The binder covers a largely helical surface of the terminase small subunit, where a patch of nonpolar side chains is bordered by charged and polar ones. It is a minibinder of 93 residues that meets this surface mainly through its first two helices. All structures and binding effects described here are computed predictions, and none has been measured.

Target sequence: MARATEKKTAAAKKAAPKKKELTKEEQIKKEQRRLRGIFKDLDANKKKLVTPLIDKAAFMSIELDELQKVLEHDGWISEYKNGENQYGTKRSPEADTYIALSKNYAAVIKQLVDLVPEPKRKASRLAALRDE

Starting binder sequence: DDEEADETITSLLLSALDKAIEKGSPDLFELFLEVIRRTLGPAVPEALERYGINPESFGEGAPAKLKAVAEDPSLPELVRRHFAGLYEKALAQ

Backbone model:
Amino acid sequence: MARATEKKTAAAKKAAPKKKELTKEEQIKKEQRRLRGIFKDLDANKKKLVTPLIDKAAFMSIELDELQKVLEHDGWISEYKNGENQYGTKRSPEADTYIALSKNYAAVIKQLVDLVPEPKRKASRLAALRDE
Amino acid sequence: DDEEADETITSLLLSALDKAIEKGSPDLFELFLEVIRRTLGPAVPEALERYGINPESFGEGAPAKLKAVAEDPSLPELVRRHFAGLYEKALAQ
């Protein structure tokens, strides 16, 4: 009894910083749960395909959010000086990473969306856009 | 290289938008907006909100809203052309 109580107290203490200041790992797990909810109605075979895609998408989305913060602070273009009369610009390594990761992230999300079956009411939704 | 990467991301997201619209799930539409914001920045999501295109009302007044997006000069040309195509489809149906 006392040993289990102490473990529970320690876990509760580690959960103290849960207001708006989630750790990176907690943010990724939260995103995983949200994405799983969006795709919960897929059949068993498609669920096997989406699980690793969801895990990748959740990780990438949080990494992109962190890279965006760096880019907001440091900018997209690195400047360098080789002397008083020489300057150049080059896209920063963080900007290169952001662009590459964005492409992969968008591709993974598209793969997930492509696995969702088309609803039988496809034409009625486009008609609803028209009938307004 | 930047131009090629930007066009590739835009093309992927426009394909995903069409699927999100066809599925009609507010959750998928919101996911699409988050993907755009993370990859292309906030301009497209802000424009869609400004013109009242959102998960709860994306069928409401849609031809005028689609045209407004298609004619917004703050948006990339590929996005504007895509919404012009959606506008034409809405009129034909």

In the starting complex, binder helix 1 runs along the target from S102 to V116. Helix 2 lies against target L35, I38, F39, Y105, A106 and I109, and forms salt bridges with target R34 and D65. Each mutant is built on and compared with the reference, meaning the best design up to that point, initially the starting binder. All mutations are in the binder.

The model suggests that L31M lowers affinity for the target. In the reference, L31 of helix 2 sits among target L35, I38, F39 and I109. Methionine is also nonpolar, but its longer, more flexible chain may fit this patch less well. The mutant cannot be placed on the target reliably, so its contacts are unknown, and L31 stays.

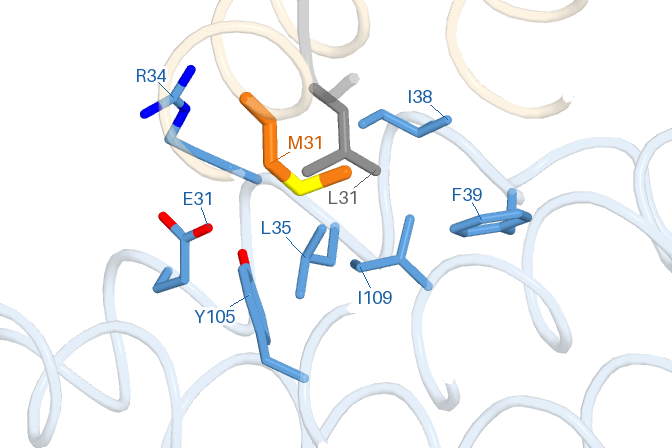
L31M near target L35, I38, F39 and I109, with the old side chain in gray, the new one in orange and target residues in blue. These views use one predicted model apiece and draw its polar contacts as dashes; the text goes by what most predictions agree on, which may be fewer bonds.

Introduced into the reference, L31V+L91E produces a predicted loss in binding. Valine may be too short to span the nonpolar patch that L31 reaches, while binder L91, in helix 5, has no lasting contact with the target to lose. The modelled complex is too uncertain to show new contacts, and the two effects cannot be separated. Neither mutation is kept.

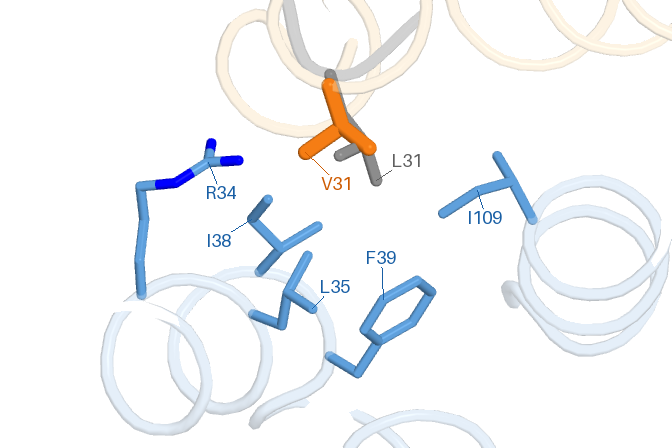
L31V with target L35, I38, F39 and I109.

Carrying V35I, the binder is expected to attach less firmly. V35 of helix 2 rests against target Y105, A106 and I109. Isoleucine adds just one carbon, so the loss may mean that there is little spare room here, although no dependable arrangement of the complex emerges to confirm this. The reference is unchanged.

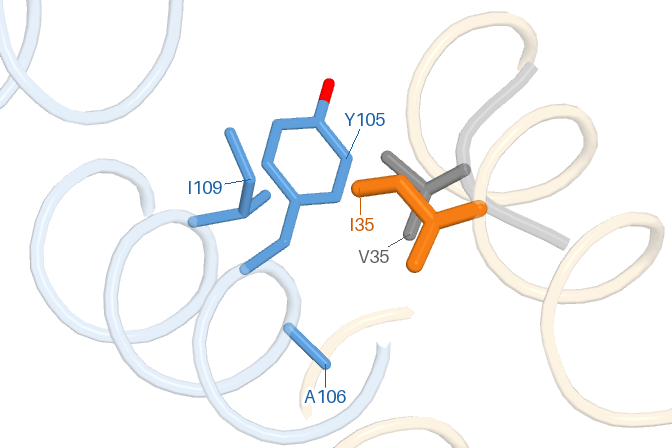
V35I with target Y105, A106 and I109.

The model leaves affinity about where it was for R37M+E60R. Binder R37 only grazes target D65, Q68 and Y98, and methionine makes no consistent contact, nor does either residue at loop position 60. The binder shifts and its R38 gains a hydrogen bond to target S61, with no evident net benefit. The pair is not carried forward.

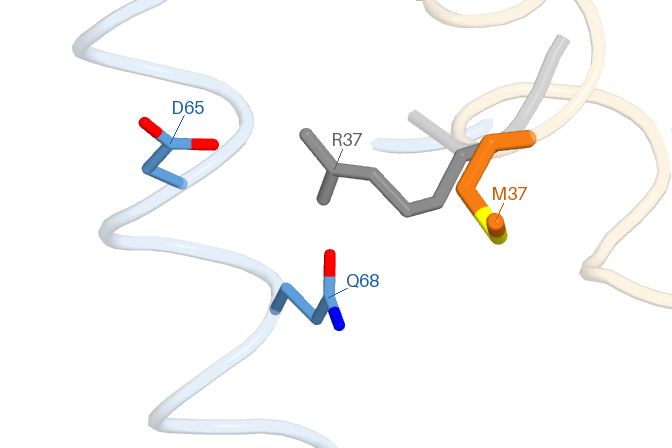
R37M with target D65 and Q68.

K19R produces essentially no net change in computed binding. K19 of helix 1 lies against target V113, whereas arginine forms a salt bridge with target D114 and comes close to the positive K110. Attraction and repulsion may offset each other. New contacts from binder P55 and F58 to target R125 and L129 bring no clear advantage, and K19 is retained.

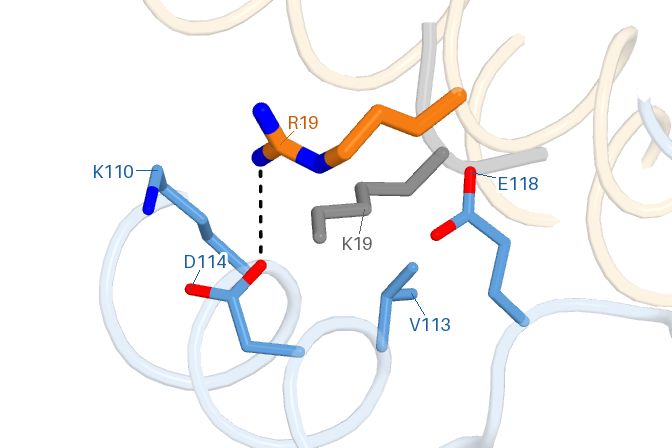
K19R with target K110, V113 and D114.

With I9D+F32V, the binder is predicted to attach far more firmly, and this mutant becomes the reference. I9 of helix 1 rests on target S102 and K103, while aspartate only brushes K103. In helix 2, F32 has no stable target contact and valine just reaches target V113. Elsewhere, binder K19 gains contact with target V116, including a hydrogen bond to its backbone, and binder E22 meets target L126. Binder R38 loses its hydrogen bonds to target Y98 and Y105, and binder T39 leaves target S102. These contacts do not readily explain so large a gain. Removing the bulky phenylalanine may let the helices settle differently, but this mutant alone cannot assign credit to either mutation.

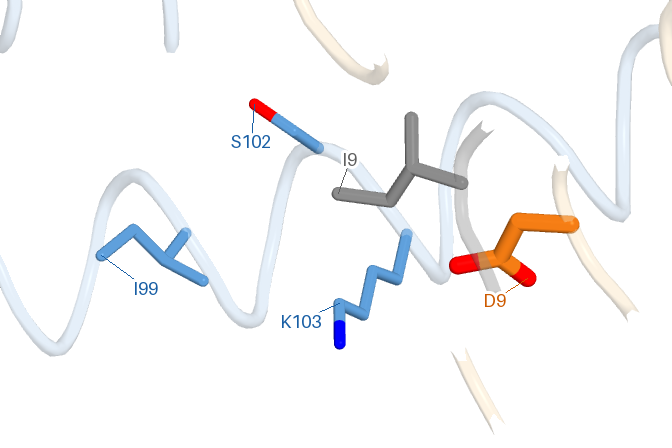
I9D with target I99, S102 and K103.

The model suggests that E22K leaves affinity roughly unchanged. E22 of helix 1 hydrogen bonds to target S124 and to the backbone of R125 and L126. Lysine instead forms a salt bridge with target E118, the binder shifts, and its K19 loses its hold on target V116. One set of polar contacts appears to substitute for another, and the reference stands.

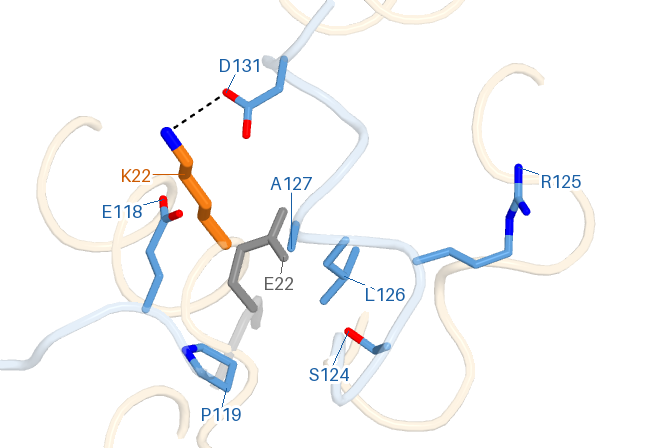
E22K with target E118, S124, R125 and L126.

Added to the reference, D27Y+G61H brings a predicted loss in binding. Position 27 of helix 2 touches target I38 as either aspartate or tyrosine, so the ring finds no new partner. Histidine at loop position 61 gives up a marginal contact with target D131. Along helix 1, A5 and L12 gain contacts while A16 and K19 lose theirs with target V113. This redistribution may be the cost, though neither mutation can be singled out, and both are dropped.

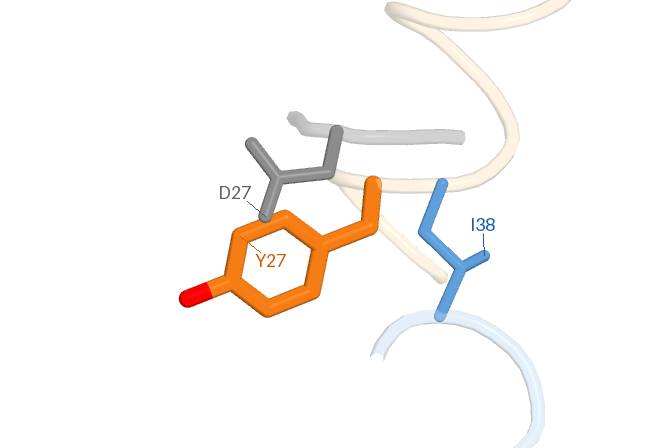
D27Y with target I38.

Carrying V35A, the binder is expected to hold the target more firmly. Alanine keeps the contacts with target Y105 and I109 and gives up the one with A106. Binder K23 now hydrogen bonds to the backbone of target V113 and V116, as binder A16 and K19 lose contacts there. Together with the loss for V35I, this suggests that a small side chain lets helix 2 seat better against the target helix. The reference now carries I9D+F32V+V35A.

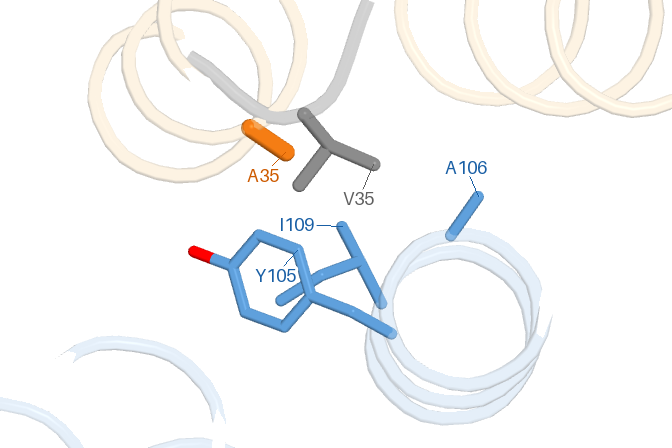
V35A with target Y105, A106 and I109.

Modelled affinity is far lower with R38Y+L66H. R38 of helix 2 forms a salt bridge with target D65, lies against S61 and Y105, and hydrogen bonds to Y105 and, through its backbone, to Y98. Tyrosine touches target S61, L64, D65, Q68 and Y105, but replaces the salt bridge with a hydrogen bond, and the binder moves. The rigid ring may push helix 2 out of place. Alternatively, L66H, which has no regular target contact, may disturb the binder's fold around helix 4. The pair is discarded.

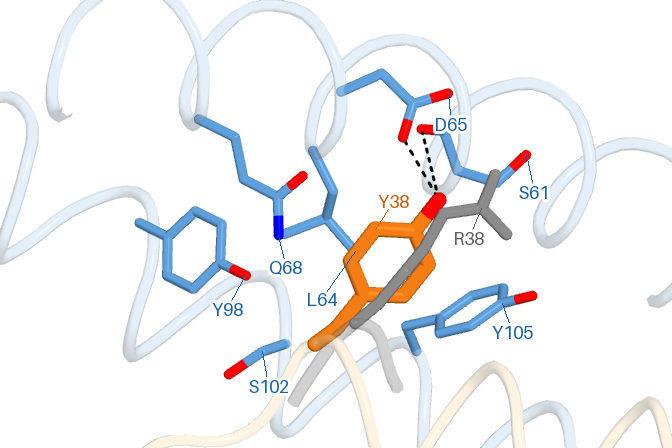
R38Y with target S61, L64, D65, Q68, Y98 and Y105.

Introduced into the reference, D9I produces a gain in predicted binding. Aspartate touches only target K103, whereas the restored isoleucine lies against both S102 and K103. Binder D2 gains a salt bridge with target R91, and binder A16 and T39 meet target V113 and Y105, respectively. Nonpolar contact along the lysine's chain seems to suit this site better than an opposite charge. The result also points to F32V as the likelier source of the earlier gain from I9D+F32V, although V35A has since been added. The reference becomes F32V+V35A.

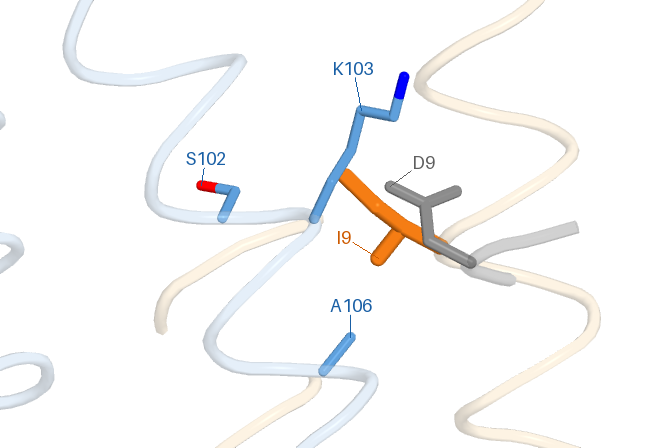
D9I with target S102, K103 and A106.

With E22G, the binder is predicted to attach about as firmly as before. In this reference, binder E22 lies near the like charge of target E118. Glycine removes that repulsion and only skims E118 and P119, while binder K19 pairs with target D114 but approaches K110. Any electrostatic relief may be small, or offset by glycine's poor fit to a helix. The mutation is not adopted.

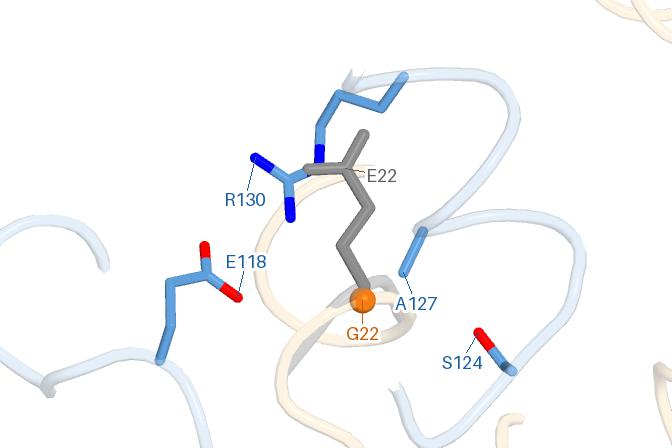
E22G with target E118, S124, A127 and R130.

The model suggests that E22K, made in the present reference, also leaves affinity about where it was. This time lysine makes only faint contact with target E118 and P119, without a salt bridge, and binder K19 responds as it does to glycine. Similar results for acidic, basic and absent side chains imply that position 22 contributes little. E22 remains.

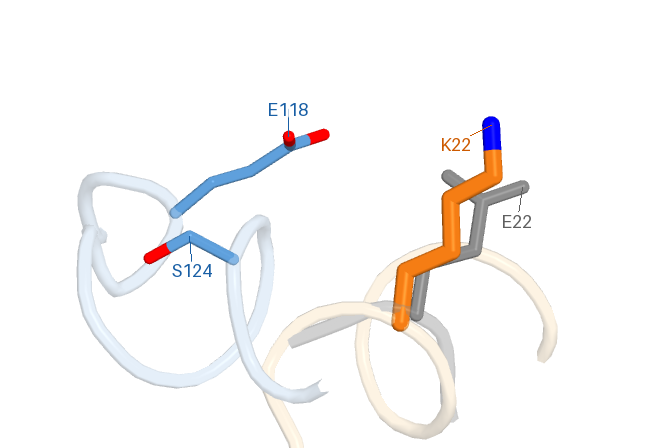
E22K with target E118 and S124.

R38P produces a loss in computed binding. Proline keeps the backbone hydrogen bond to target Y98 but lacks the arginine's contacts with S61, D65 and Y105. Binder L13, A16 and T39 also lose touch with target I109, V113 and S102, respectively. Proline has no amide hydrogen to donate within a helix, so distortion of helix 2 could account for this wider loosening. The reference keeps R38.

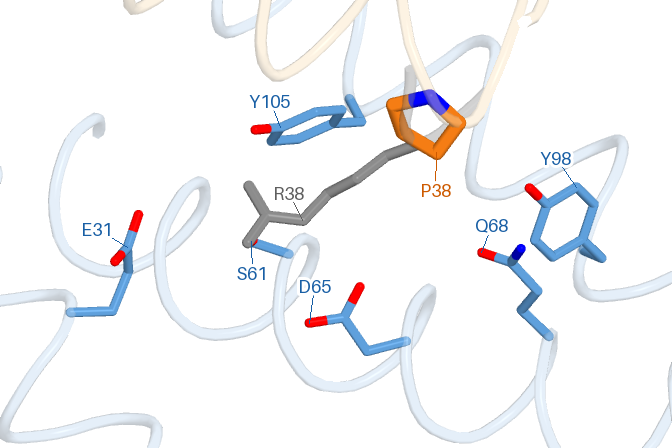
R38P with target S61, D65, Y98 and Y105.

Carrying A35Y+S57Y, the binder is expected to attach far less firmly. Tyrosine at position 35 touches target Y105 but no longer I109, and helix 1 loses contacts with target I109, K110 and V113. Loop position 57 has no persistent target contact before or after. Crowding at position 35 would fit the results for alanine and isoleucine, although a contribution from S57Y cannot be excluded. Neither mutation is retained.

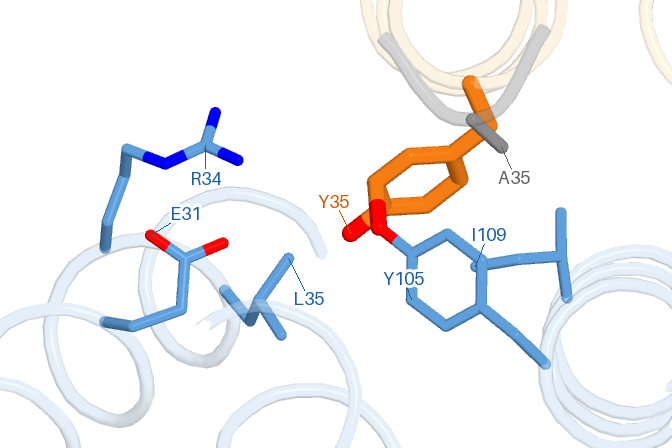
A35Y with target L35, Y105 and I109.

In the model, R38A+E56D leaves affinity about level with the reference. Like proline, alanine keeps only the backbone hydrogen bond to target Y98, while loop position 56 does not engage the target as either acid. Unless E56D compensates, the salt bridge to target D65 is dispensable. The losses with proline and tyrosine then more plausibly reflect helix distortion, bulk or the accompanying L66H than the missing charge. The reference is unchanged.

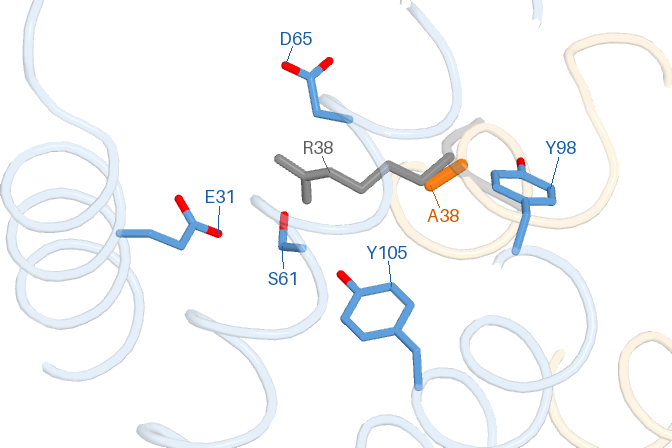
R38A with target S61, D65, Y98 and Y105.

Placed in the reference, L31I produces no appreciable change in predicted binding. Binder L31 now contacts target F39 and I109, and isoleucine keeps the contact with F39. A branched side chain of leucine's size may be what this site accepts, though methionine and valine were tried only in the starting background. L31 is kept.

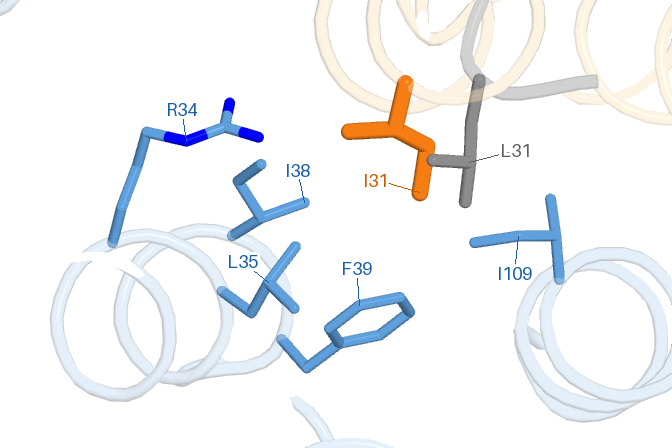
L31I with target L35, I38, F39 and I109.

With L12D, the binder is expected to attach with about equal firmness. L12 of helix 1 lies across target A106, A107 and K110. Aspartate keeps only K110, with which it forms a salt bridge, and binder K19 gains another with target D114. Charge pairing apparently makes up for the lost nonpolar contact without exceeding it, and the reference stands.

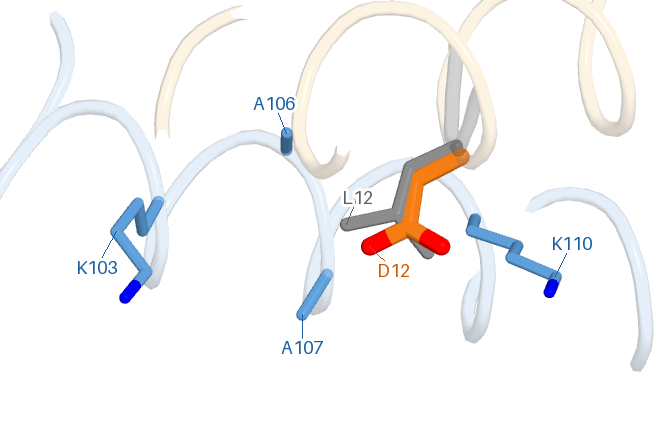
L12D with target A106, A107 and K110.

The model suggests that P63K leaves affinity much as it was. Position 63 lies in binder helix 4, and neither proline nor lysine makes sustained contact with the target, which is consistent with the neutral result. The mutation is not carried forward.

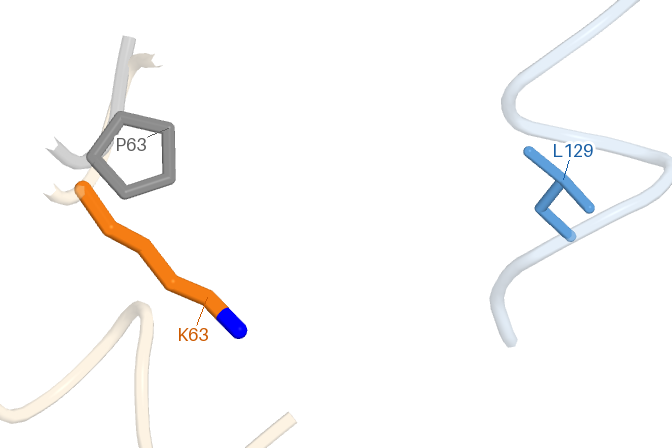
P63K with target L129.

The best design overall is the F32V+V35A mutant, which has the original isoleucine at position 9. It is predicted to bind far better than the starting binder, and its interface is modelled with confidence.

Final binder sequence: DDEEADETITSLLLSALDKAIEKGSPDLFELVLEAIRRTLGPAVPEALERYGINPESFGEGAPAKLKAVAEDPSLPELVRRHFAGLYEKALAQ

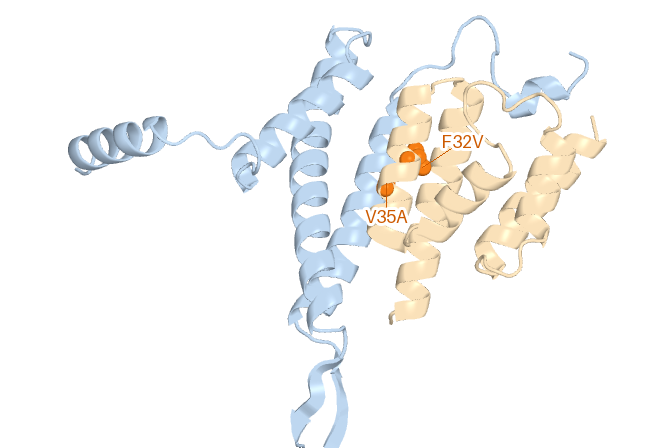
The final complex, with the target in pale blue, the binder in pale orange and the side chains changed by F32V and V35A as orange spheres.

The predictions favor a binder that lays two helices closely against this target's nonpolar surface. On helix 1, I9, L12, L13 and A16 follow the target from S102 to V113, flanked by a salt bridge from D2 to target R91 and by hydrogen bonds from K23 to the target backbone. Isoleucine is preferred to aspartate at position 9, whereas position 12 accepts an aspartate that pairs with target K110. On helix 2, L28 and L31 cover target F39, and position 31 is best served by leucine or isoleucine. Position 35 favors a small residue, alanine, against target Y105 and I109. Position 32 probably favors valine over phenylalanine, although that mutation is never tested alone. Position 38 accepts arginine or alanine, and position 22 tolerates either charge.

The predictions argue against enlarging position 35, placing proline at 38 or using methionine at 31. Valine at 31 and tyrosine at 27 or 38 are also suspect, though each appears only alongside a second mutation. New salt bridges at the rim, from positions 12, 19 or 22, bring no predicted gain, so a close fit of helix 2 appears to matter more than added charge pairs.